# Reshaping a nanobody against a DUF952 protein

Our target is a DUF952 domain-containing protein from Bacteroidota, possibly just one domain of it. The site brings together helical stretches, strands and loops, mixing aromatic side chains with charged ones.

Here is the target: MIYHLISEAAWNKQIHERVLKVPSLEVEGFIHCCTQQQIEGVLSRYFKGQTDLLVLAIDEHKLEAELRLEKSTNDELFPHVYGAINKGAILSVNRVGKQN

And here is the starting nanobody: QVQLVESGGGSVQAGGSLRLSCAASGSISSISVVGWFRQAPGKEREGVAALGVKRGSAYYADSVKGRFTVSLDNAKNTVYLQMNSLKPEDTALYYCAAIRAGWFYYGSPNSFQYWGQGTQVTVSA

Modelled complex:
Amino acid sequence: MIYHLISEAAWNKQIHERVLKVPSLEVEGFIHCCTQQQIEGVLSRYFKGQTDLLVLAIDEHKLEAELRLEKSTNDELFPHVYGAINKGAILSVNRVGKQN
Amino acid sequence: QVQLVESGGGSVQAGGSLRLSCAASGSISSISVVGWFRQAPGKEREGVAALGVKRGSAYYADSVKGRFTVSLDNAKNTVYLQMNSLKPEDTALYYCAAIRAGWFYYGSPNSFQYWGQGTQVTVSA
């Protein structure tokens, strides 16, 4: 199970699309994801104070795109999805509360 | 440390063009993404464009797509924002920003670690 954090606005713009695309796919060639243990670190580093966030739970076994574990922040391995995320791989969408 | 210095701001009439420059210096070899943000009075800072340094690929906000172009001159360590067909709603303070490594979320200034001082763009009707 891997996770992706996205604003509610960005998710709603694509609610009817077969796949999810985010700017990093165009700019870096992949979509940033994290493990469950990494979620809190990602929230505190990149999303502090943001109130409209969703957590997408993704089954990596259902991904159509290639998944790689690559070094990123703090020399930790992070899951990177090299392509758009098919909606069939997204198991759940949950709102993240604004907590400091 | 990375330093970013914007230039090229000014005043122009609607339909005109400006080119902004972002000169980077310091420990720049690990910079992965350079972005342009803007902030109009009374509004939140918003993402305008981003350029992946390795790929040379760019992303644009819908409001500027087709009018703005971002590019990189590696020899000068400078990123440009070419702004064409300018509109009064493009009036804002424009910032250059950079990220070394980390999570890239569209339009989020929190993803960017280094910031310039900003350069003013004013578009009159």
């Amino acid at each position: 199970m891997i996770y992706h954090l996205i604003s509610e606005a960005a998710w709603n713009k694509q609610i009817h699309e077969r796949v999810l695309k985010v700017p990093s796919l165009e700019v870096e060639g992949f979509i940033h994801c994290c493990t469950q243990q990494q979620i809190e670190g990602v929230l505190s580093r990149y999303f502090k104070g943001q109130t409209d966030l969703l957590v997408l739970a993704i089954d990596e076994h259902k991904l159509e795109a290639e998944l790689r574990l690559e070094k990123s922040t703090n020399d930790e391995l992070f899951p990177h999805v090299y392509g758009a995320i098919n909606k069939g791989a997204i198991l759940s969408v949950n709102r993240v509360g604004k907590q400091n | 440390q990375v330093q970013l210095v914007e230039s090229g701001g000014g005043s122009v009439q609607a339909g005109g063009s400006l080119r902004l420059s972002c000169a980077a210096s310091g420990s720049i070899s690990s910079i992965s993404v350079v972005g342009w943000f803007r902030q109009a009075p009374g509004k939140e800072r918003e993402g305008v464009a981003a350029l992946g340094v390795k790929r040379g690929s760019a992303y644009y906000a819908d409001s500027v797509k087709g009018r703005f172009t971002v590019s990189l001159d590696n020899a000068k360590n400078t990123v440009y924002l070419q702004m064409n067909s300018l509109k009064p709603e493009d009036t804002a303070l424009y910032y250059c920003a950079a990220i070394r490594a980390g999570w890239f979320y569209y339009g989020s200034p929190n993803s960017f670690q280094y910031w310039g001082q900003g350069t003013q763009v004013t578009v009159s009707a």

Residues are numbered sequentially along each chain, without an antibody numbering scheme. Every structure and binding effect we discuss is inferred by computation, not observed in an experiment.

At the start, the binder's CDR3 puts W103 against target H4, L5, H32, C33, C34, V42, Y46 and F47. Binder Y59, F104 and Y106 gather around target P23, while binder V33 and R55 meet the target's V27 to G29 stretch. Each variant makes swaps in the working design, the best so far, and is compared with it.

## R55H, G102L and W103L

Together, R55H, G102L and W103L are computed to be unfavorable. No reliable complex emerges, so we have no new contacts to read. Leucine may underfill the tryptophan's space, or crowd position 102, where glycine grazes target H32 and Y46. R55, which lay against target E28 and G29, changes too, so the blame cannot be divided.

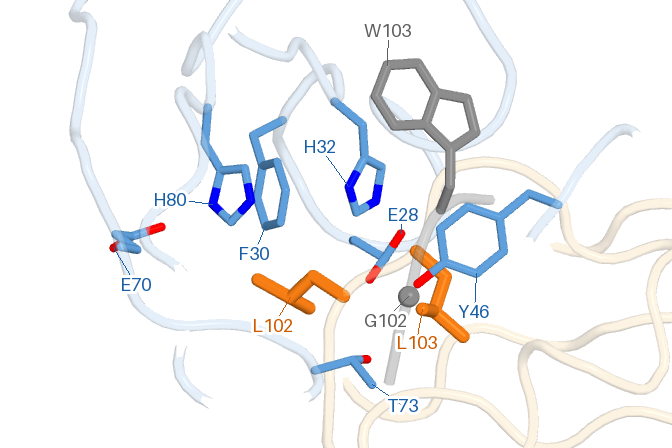
W103L and G102L near target H32, Y46 and T73, with old side chains gray, new ones orange and target residues blue. These views use one predicted model apiece and draw its polar contacts as dashes; the discussion ignores those that don't recur across predictions.

## V33S, G52A and Y106I

The combination of V33S, G52A and Y106I is computed to be unfavorable, and its placement is uncertain. Binder V33 and G52 both sat by target V27, and Y106 against P23. Disturbing these nonpolar contacts together may unsettle the fit.

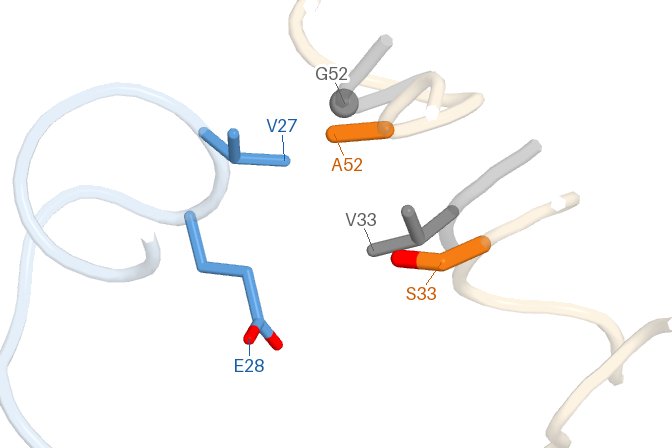
V33S and G52A beside target V27 and E28.

## K54R

K54R, in CDR2, makes essentially no computed difference and is not kept. The charge stays positive, and neither side chain steadily touches the target. Binder Y59 picks up target E26, without evident benefit.

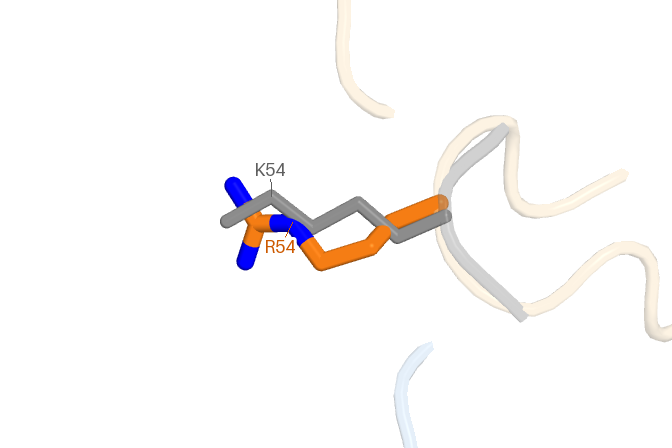
K54R, with no target residue near enough to draw.

## Q113D

Q113D is computed to be favorable and enters the working design. Neither residue at this CDR3 position holds a target contact. Elsewhere, the backbone of binder F104 gains a hydrogen bond to target H32, and W103 leaves target H4. The loop may settle differently, but the contacts offer no direct explanation.

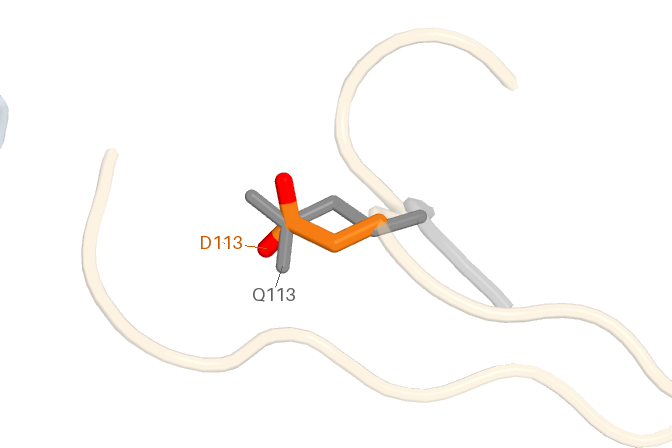
Q113D, with no target residue within drawing range.

## K54R, Y105V, S108N and N110L

As a group, K54R, Y105V, S108N and N110L are computed to be strongly favorable, and all are carried forward. In CDR3, V105 keeps the contact with target F47, and N108 keeps the hydrogen bond to the backbone of target Y46. L110 gives up asparagine's bond to the target K48 backbone but offers the Y46 ring a nonpolar partner. R54 only brushes target E28 and Y82.

Binder D113 now forms a salt bridge with target R45, while binder D62 loses one with target K13 and W103 loses F47. Nonpolar packing and the new charge pair may help, though no single swap earns the credit.

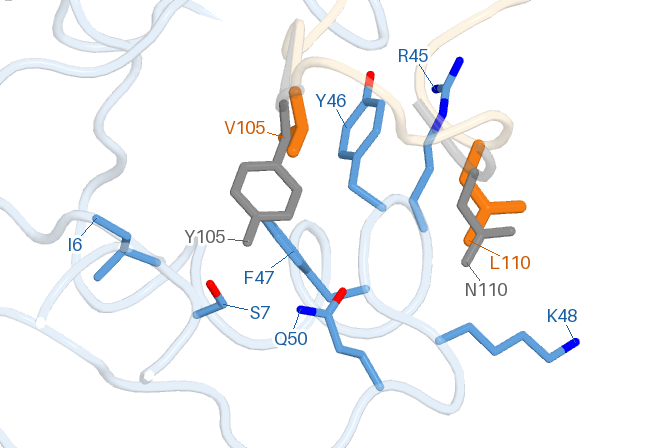
N110L and Y105V near target R45, Y46, F47 and K48.

## A101R

A101R is computed to be favorable, so we keep it. Alanine only skimmed target Y46 and S72. The longer arginine lies against S72 and reaches target D75 with a salt bridge, a plausible source of the gain.

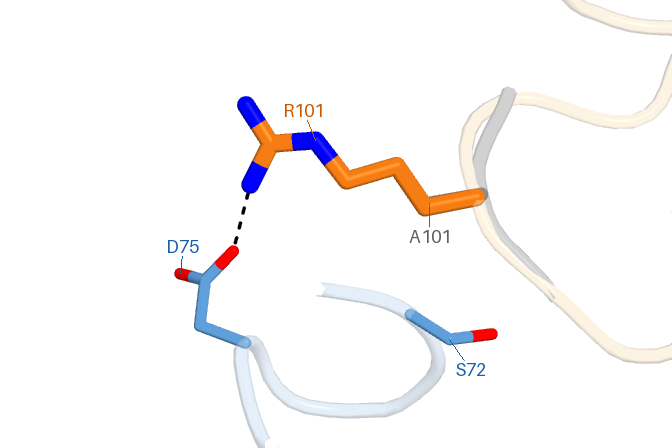
A101R with target S72 and D75.

## V33T, R54S and F104Y

The computed effect of V33T, R54S and F104Y is strongly unfavorable. Threonine is valine's size but more polar, and only grazes target V27 and E28. Serine loses the hydrogen bond that R54 now makes to the E28 backbone. Y104 retains the bond to target H32 but trades E28 for P23. Every swap loosens contact with E28, which may explain the loss.

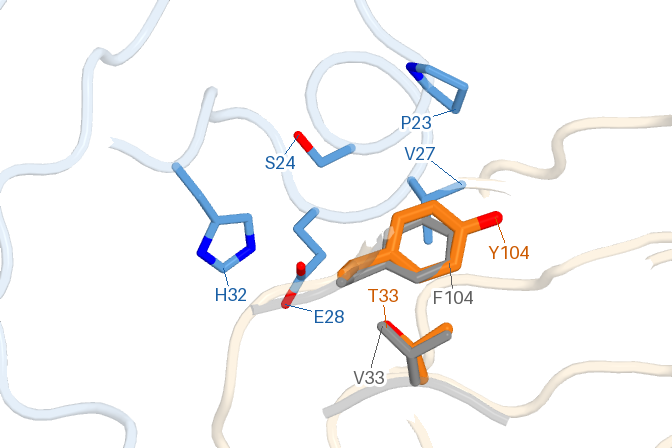
F104Y and V33T beside target P23, S24, V27, E28 and H32.

## S57V, Y59N, G102T and L110M

S57V, Y59N, G102T and L110M are computed to be highly unfavorable, leaving no dependable pose. The swaps remove the ring against target P23, add branched side chains near V27 and H32, and change the partner of Y46. Any of these could contribute.

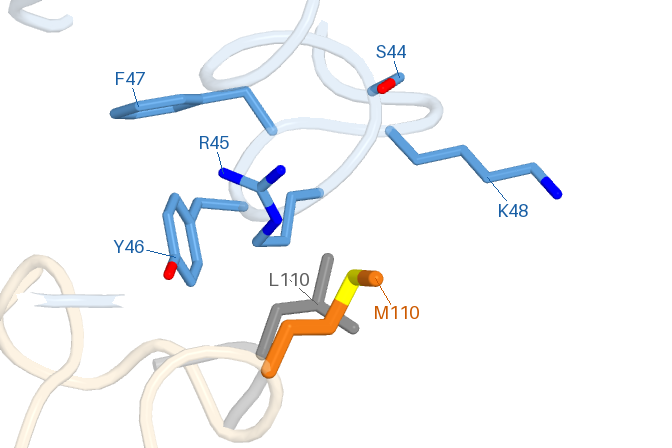
L110M near target R45, Y46, F47 and K48.

## G52V, Y59L and F104W

With G52V, Y59L and F104W, the computed outcome is again very unfavorable, and the binder cannot be placed with confidence. G52 and F104 both bordered target V27, so enlarging them may crowd it, just as Y59's ring is removed from P23.

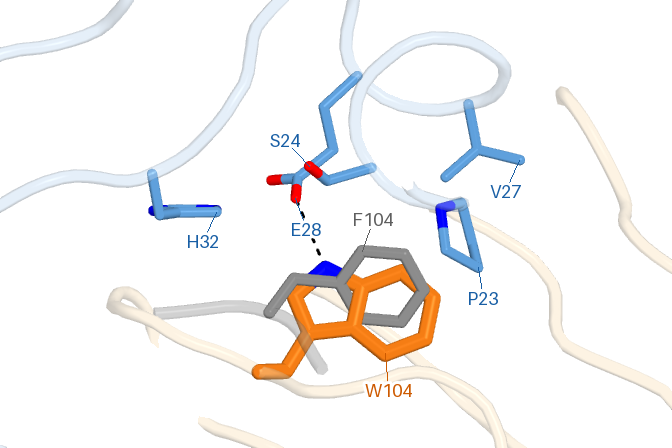
F104W beside target P23, S24, V27, E28 and H32.

## V33I

V33I, in CDR1, is computed to be unfavorable. Isoleucine adds just one carbon, yet it keeps only target E28 and loses V27. Shape seems to matter here as well as hydrophobicity.

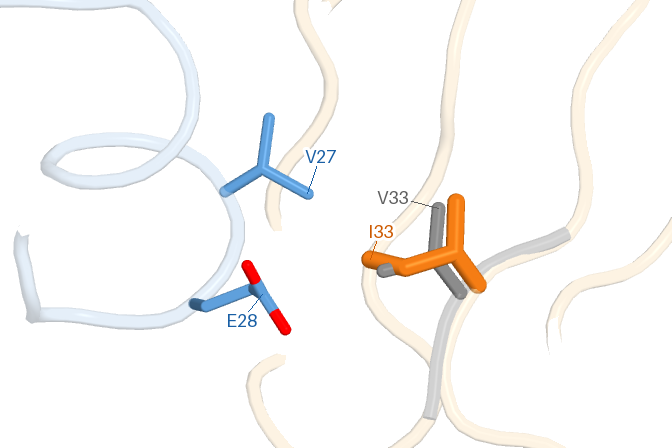
V33I with target V27 and E28.

## L51F, Y59L and L110F

Taken together, L51F, Y59L and L110F are computed to be unfavorable. F51, like leucine, scarcely meets target V27. L59 extends from target P23 to E26 and V27, and F110 stays on Y46 while its backbone bonds to target R45. The added contacts do not explain the decline.

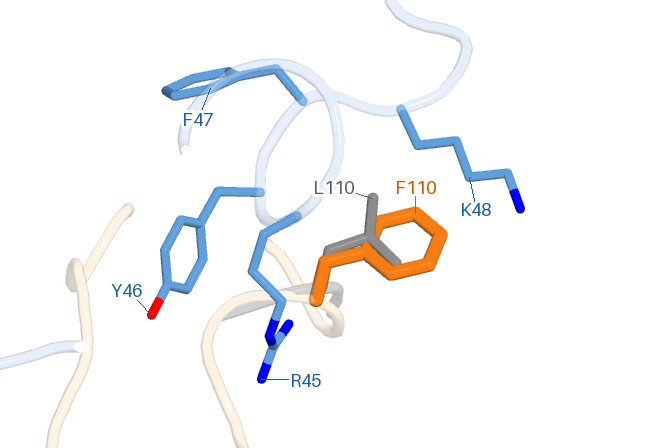
L110F near target R45, Y46, F47 and K48.

## R101F

R101F is computed to be unfavorable. The ring still rests on target S72 but cannot pair with D75. In this loop, bulk apparently does not replace the salt bridge.

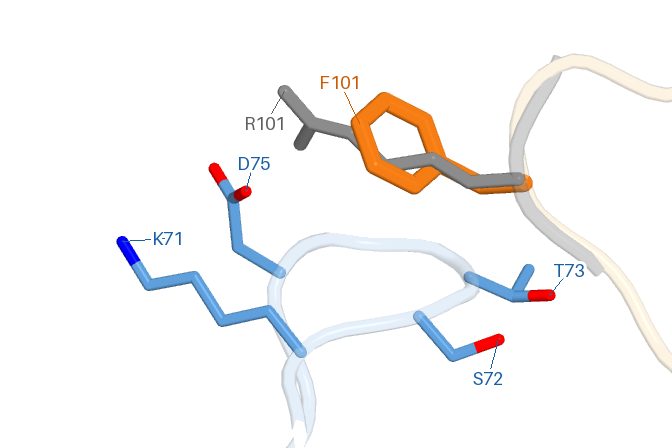
R101F near target S72, T73 and D75.

## Y59I, R101H, W103S and L110E

For Y59I, R101H, W103S and L110E, the computed result is sharply unfavorable. Serine keeps target Y46 and makes backbone bonds to E28 and H32, but abandons the tryptophan's packing on H32, C33, C34 and V42. Binder F104 shifts from target S24, V27 and E28 toward H4 and H32.

H101 lies against target S72 and T73 without the D75 bridge, E110 gives up Y46, and I59 spreads to E26 and V27. Losing the large ring is a likely cause, though it is not isolated.

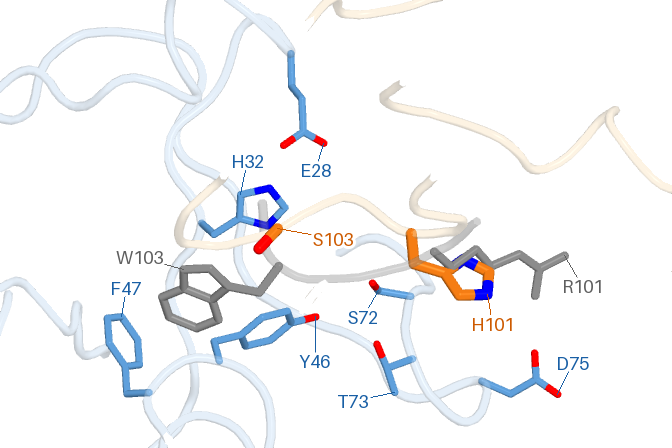
W103S and R101H near target H32, Y46, S72 and D75.

## L51F, R101L, Y106W and L110F

L51F, R101L, Y106W and L110F are computed to be roughly neutral, so the working design stands. F51, W106 and F110 keep their predecessors' partners, target V27, P23 and Y46. L101 loses the D75 bridge, but its backbone bonds to target S72 and T73, which may compensate.

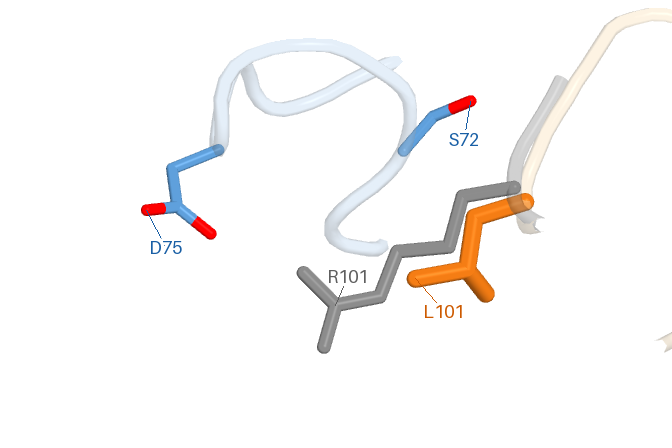
R101L with target S72 and D75.

## S57H

S57H leaves the computed outcome about level and is not adopted. Serine in this CDR2 position brushed target E26 and V27, while histidine packs against E26 and hydrogen-bonds to it. That bond may merely replace one with water.

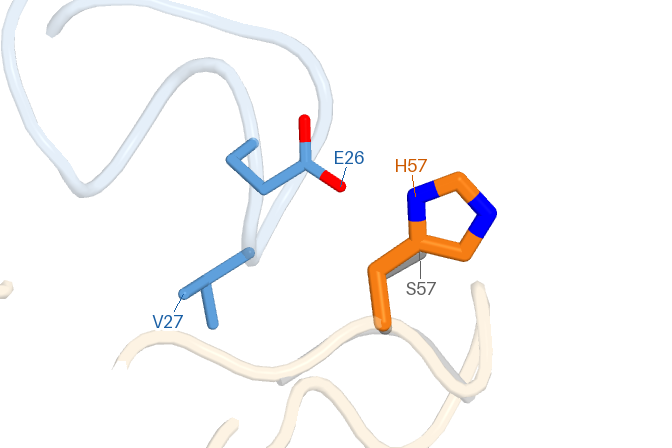
S57H beside target E26 and V27.

## G52A

On its own, G52A is computed to be strongly unfavorable. The added methyl presses on target V27, which glycine only skirted. Binder R55 and Y59 also gain contacts with V27, but V33 loses it. We can infer that the methyl disturbs a close fit, or that CDR2 needs glycine's backbone freedom.

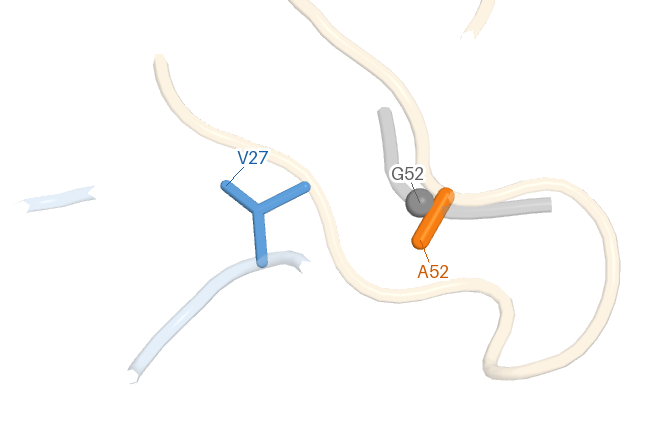
G52A next to target V27.

## Y59D

Y59D is computed to be unfavorable by a wide margin. Tyrosine lay against target P23, whereas aspartate hardly reaches P23 or V27. Aromatic rings pack well on proline, and the new negative charge may also be repelled by target E26.

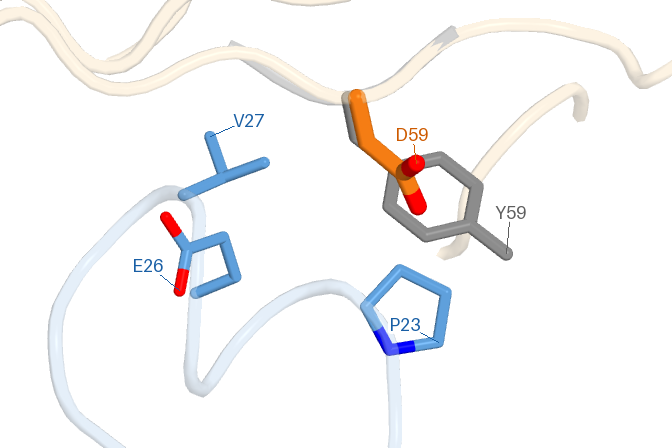
Y59D near target P23, E26 and V27.

## R100L, R101G and Y106F

Jointly, R100L, R101G and Y106F are computed to be favorable and join the working design. Position 100 has no lasting target contact before or after. G101 gives up the D75 bridge and bonds to target S72 through its backbone. F106 stays on target P23, which binder F104 now also reaches. The bridge is therefore dispensable in this setting. A better-seated loop might explain the gain, but we cannot assign it to one swap.

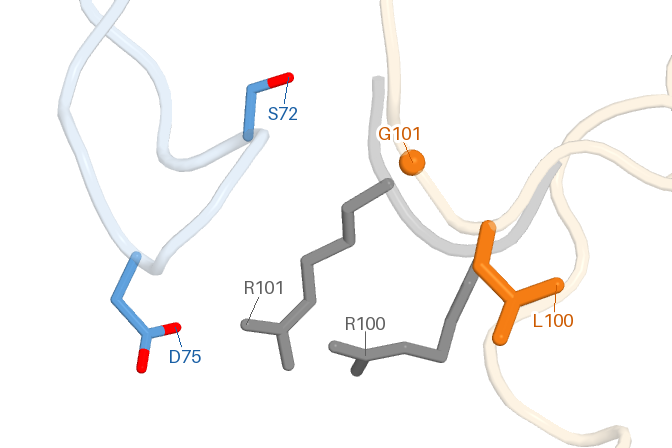
R101G and R100L, with target S72 and D75.

## Y59K, W103R, F104Y and L110N

Y59K, W103R, F104Y and L110N are computed to be deeply unfavorable, with no trustworthy binding pose. Charged residues replace the rings against target P23 and the patch around V42 and F47. More polar ones replace the partners of V27 and Y46. Lost nonpolar packing is a reasonable inference.

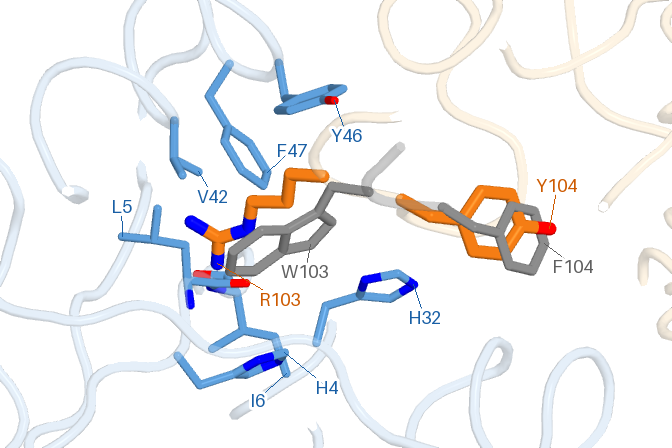
W103R and F104Y, laid onto the earlier design's pose near target H32, V42, Y46 and F47.

## What this target wants

The best design carries K54R, R100L, A101G, Y105V, Y106F, S108N, N110L and Q113D relative to the start. It is computed to be far more favorable, and its interface is predicted with confidence.

Its sequence is: QVQLVESGGGSVQAGGSLRLSCAASGSISSISVVGWFRQAPGKEREGVAALGVRRGSAYYADSVKGRFTVSLDNAKNTVYLQMNSLKPEDTALYYCAAILGGWFVFGNPLSFDYWGQGTQVTVSA

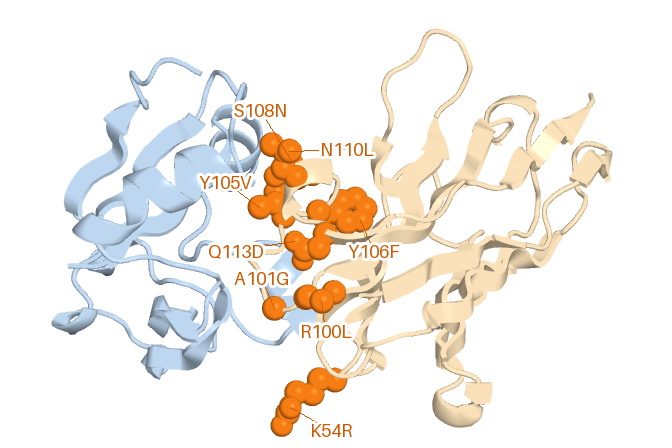
The whole final complex, with the target pale blue, the binder pale orange and side chains that differ from the start as orange spheres.

The predictions favor an aromatic center in CDR3: W103 against target H32, C33, C34, V42, Y46 and F47, and F104 against P23, S24, V27 and E28. Both also make backbone hydrogen bonds. Every variant replacing either fares worse, although always alongside other swaps. Single swaps support keeping V33 and G52 beside target V27, and Y59 on P23.

Around that center, the favored design places nonpolar V105, F106 and L110 on target F47, P23 and Y46, respectively. Binder R55 and N108 bond to the backbones of target E26 and Y46, and D113 pairs with target R45. Position 101 can use arginine to reach target D75 or, with accompanying swaps, glycine to bond to S72.

The predictions discourage extra bulk at 33 or 52, an acid at 59, and combinations that strip away the central rings. New contacts alone are no promise of stronger predicted binding.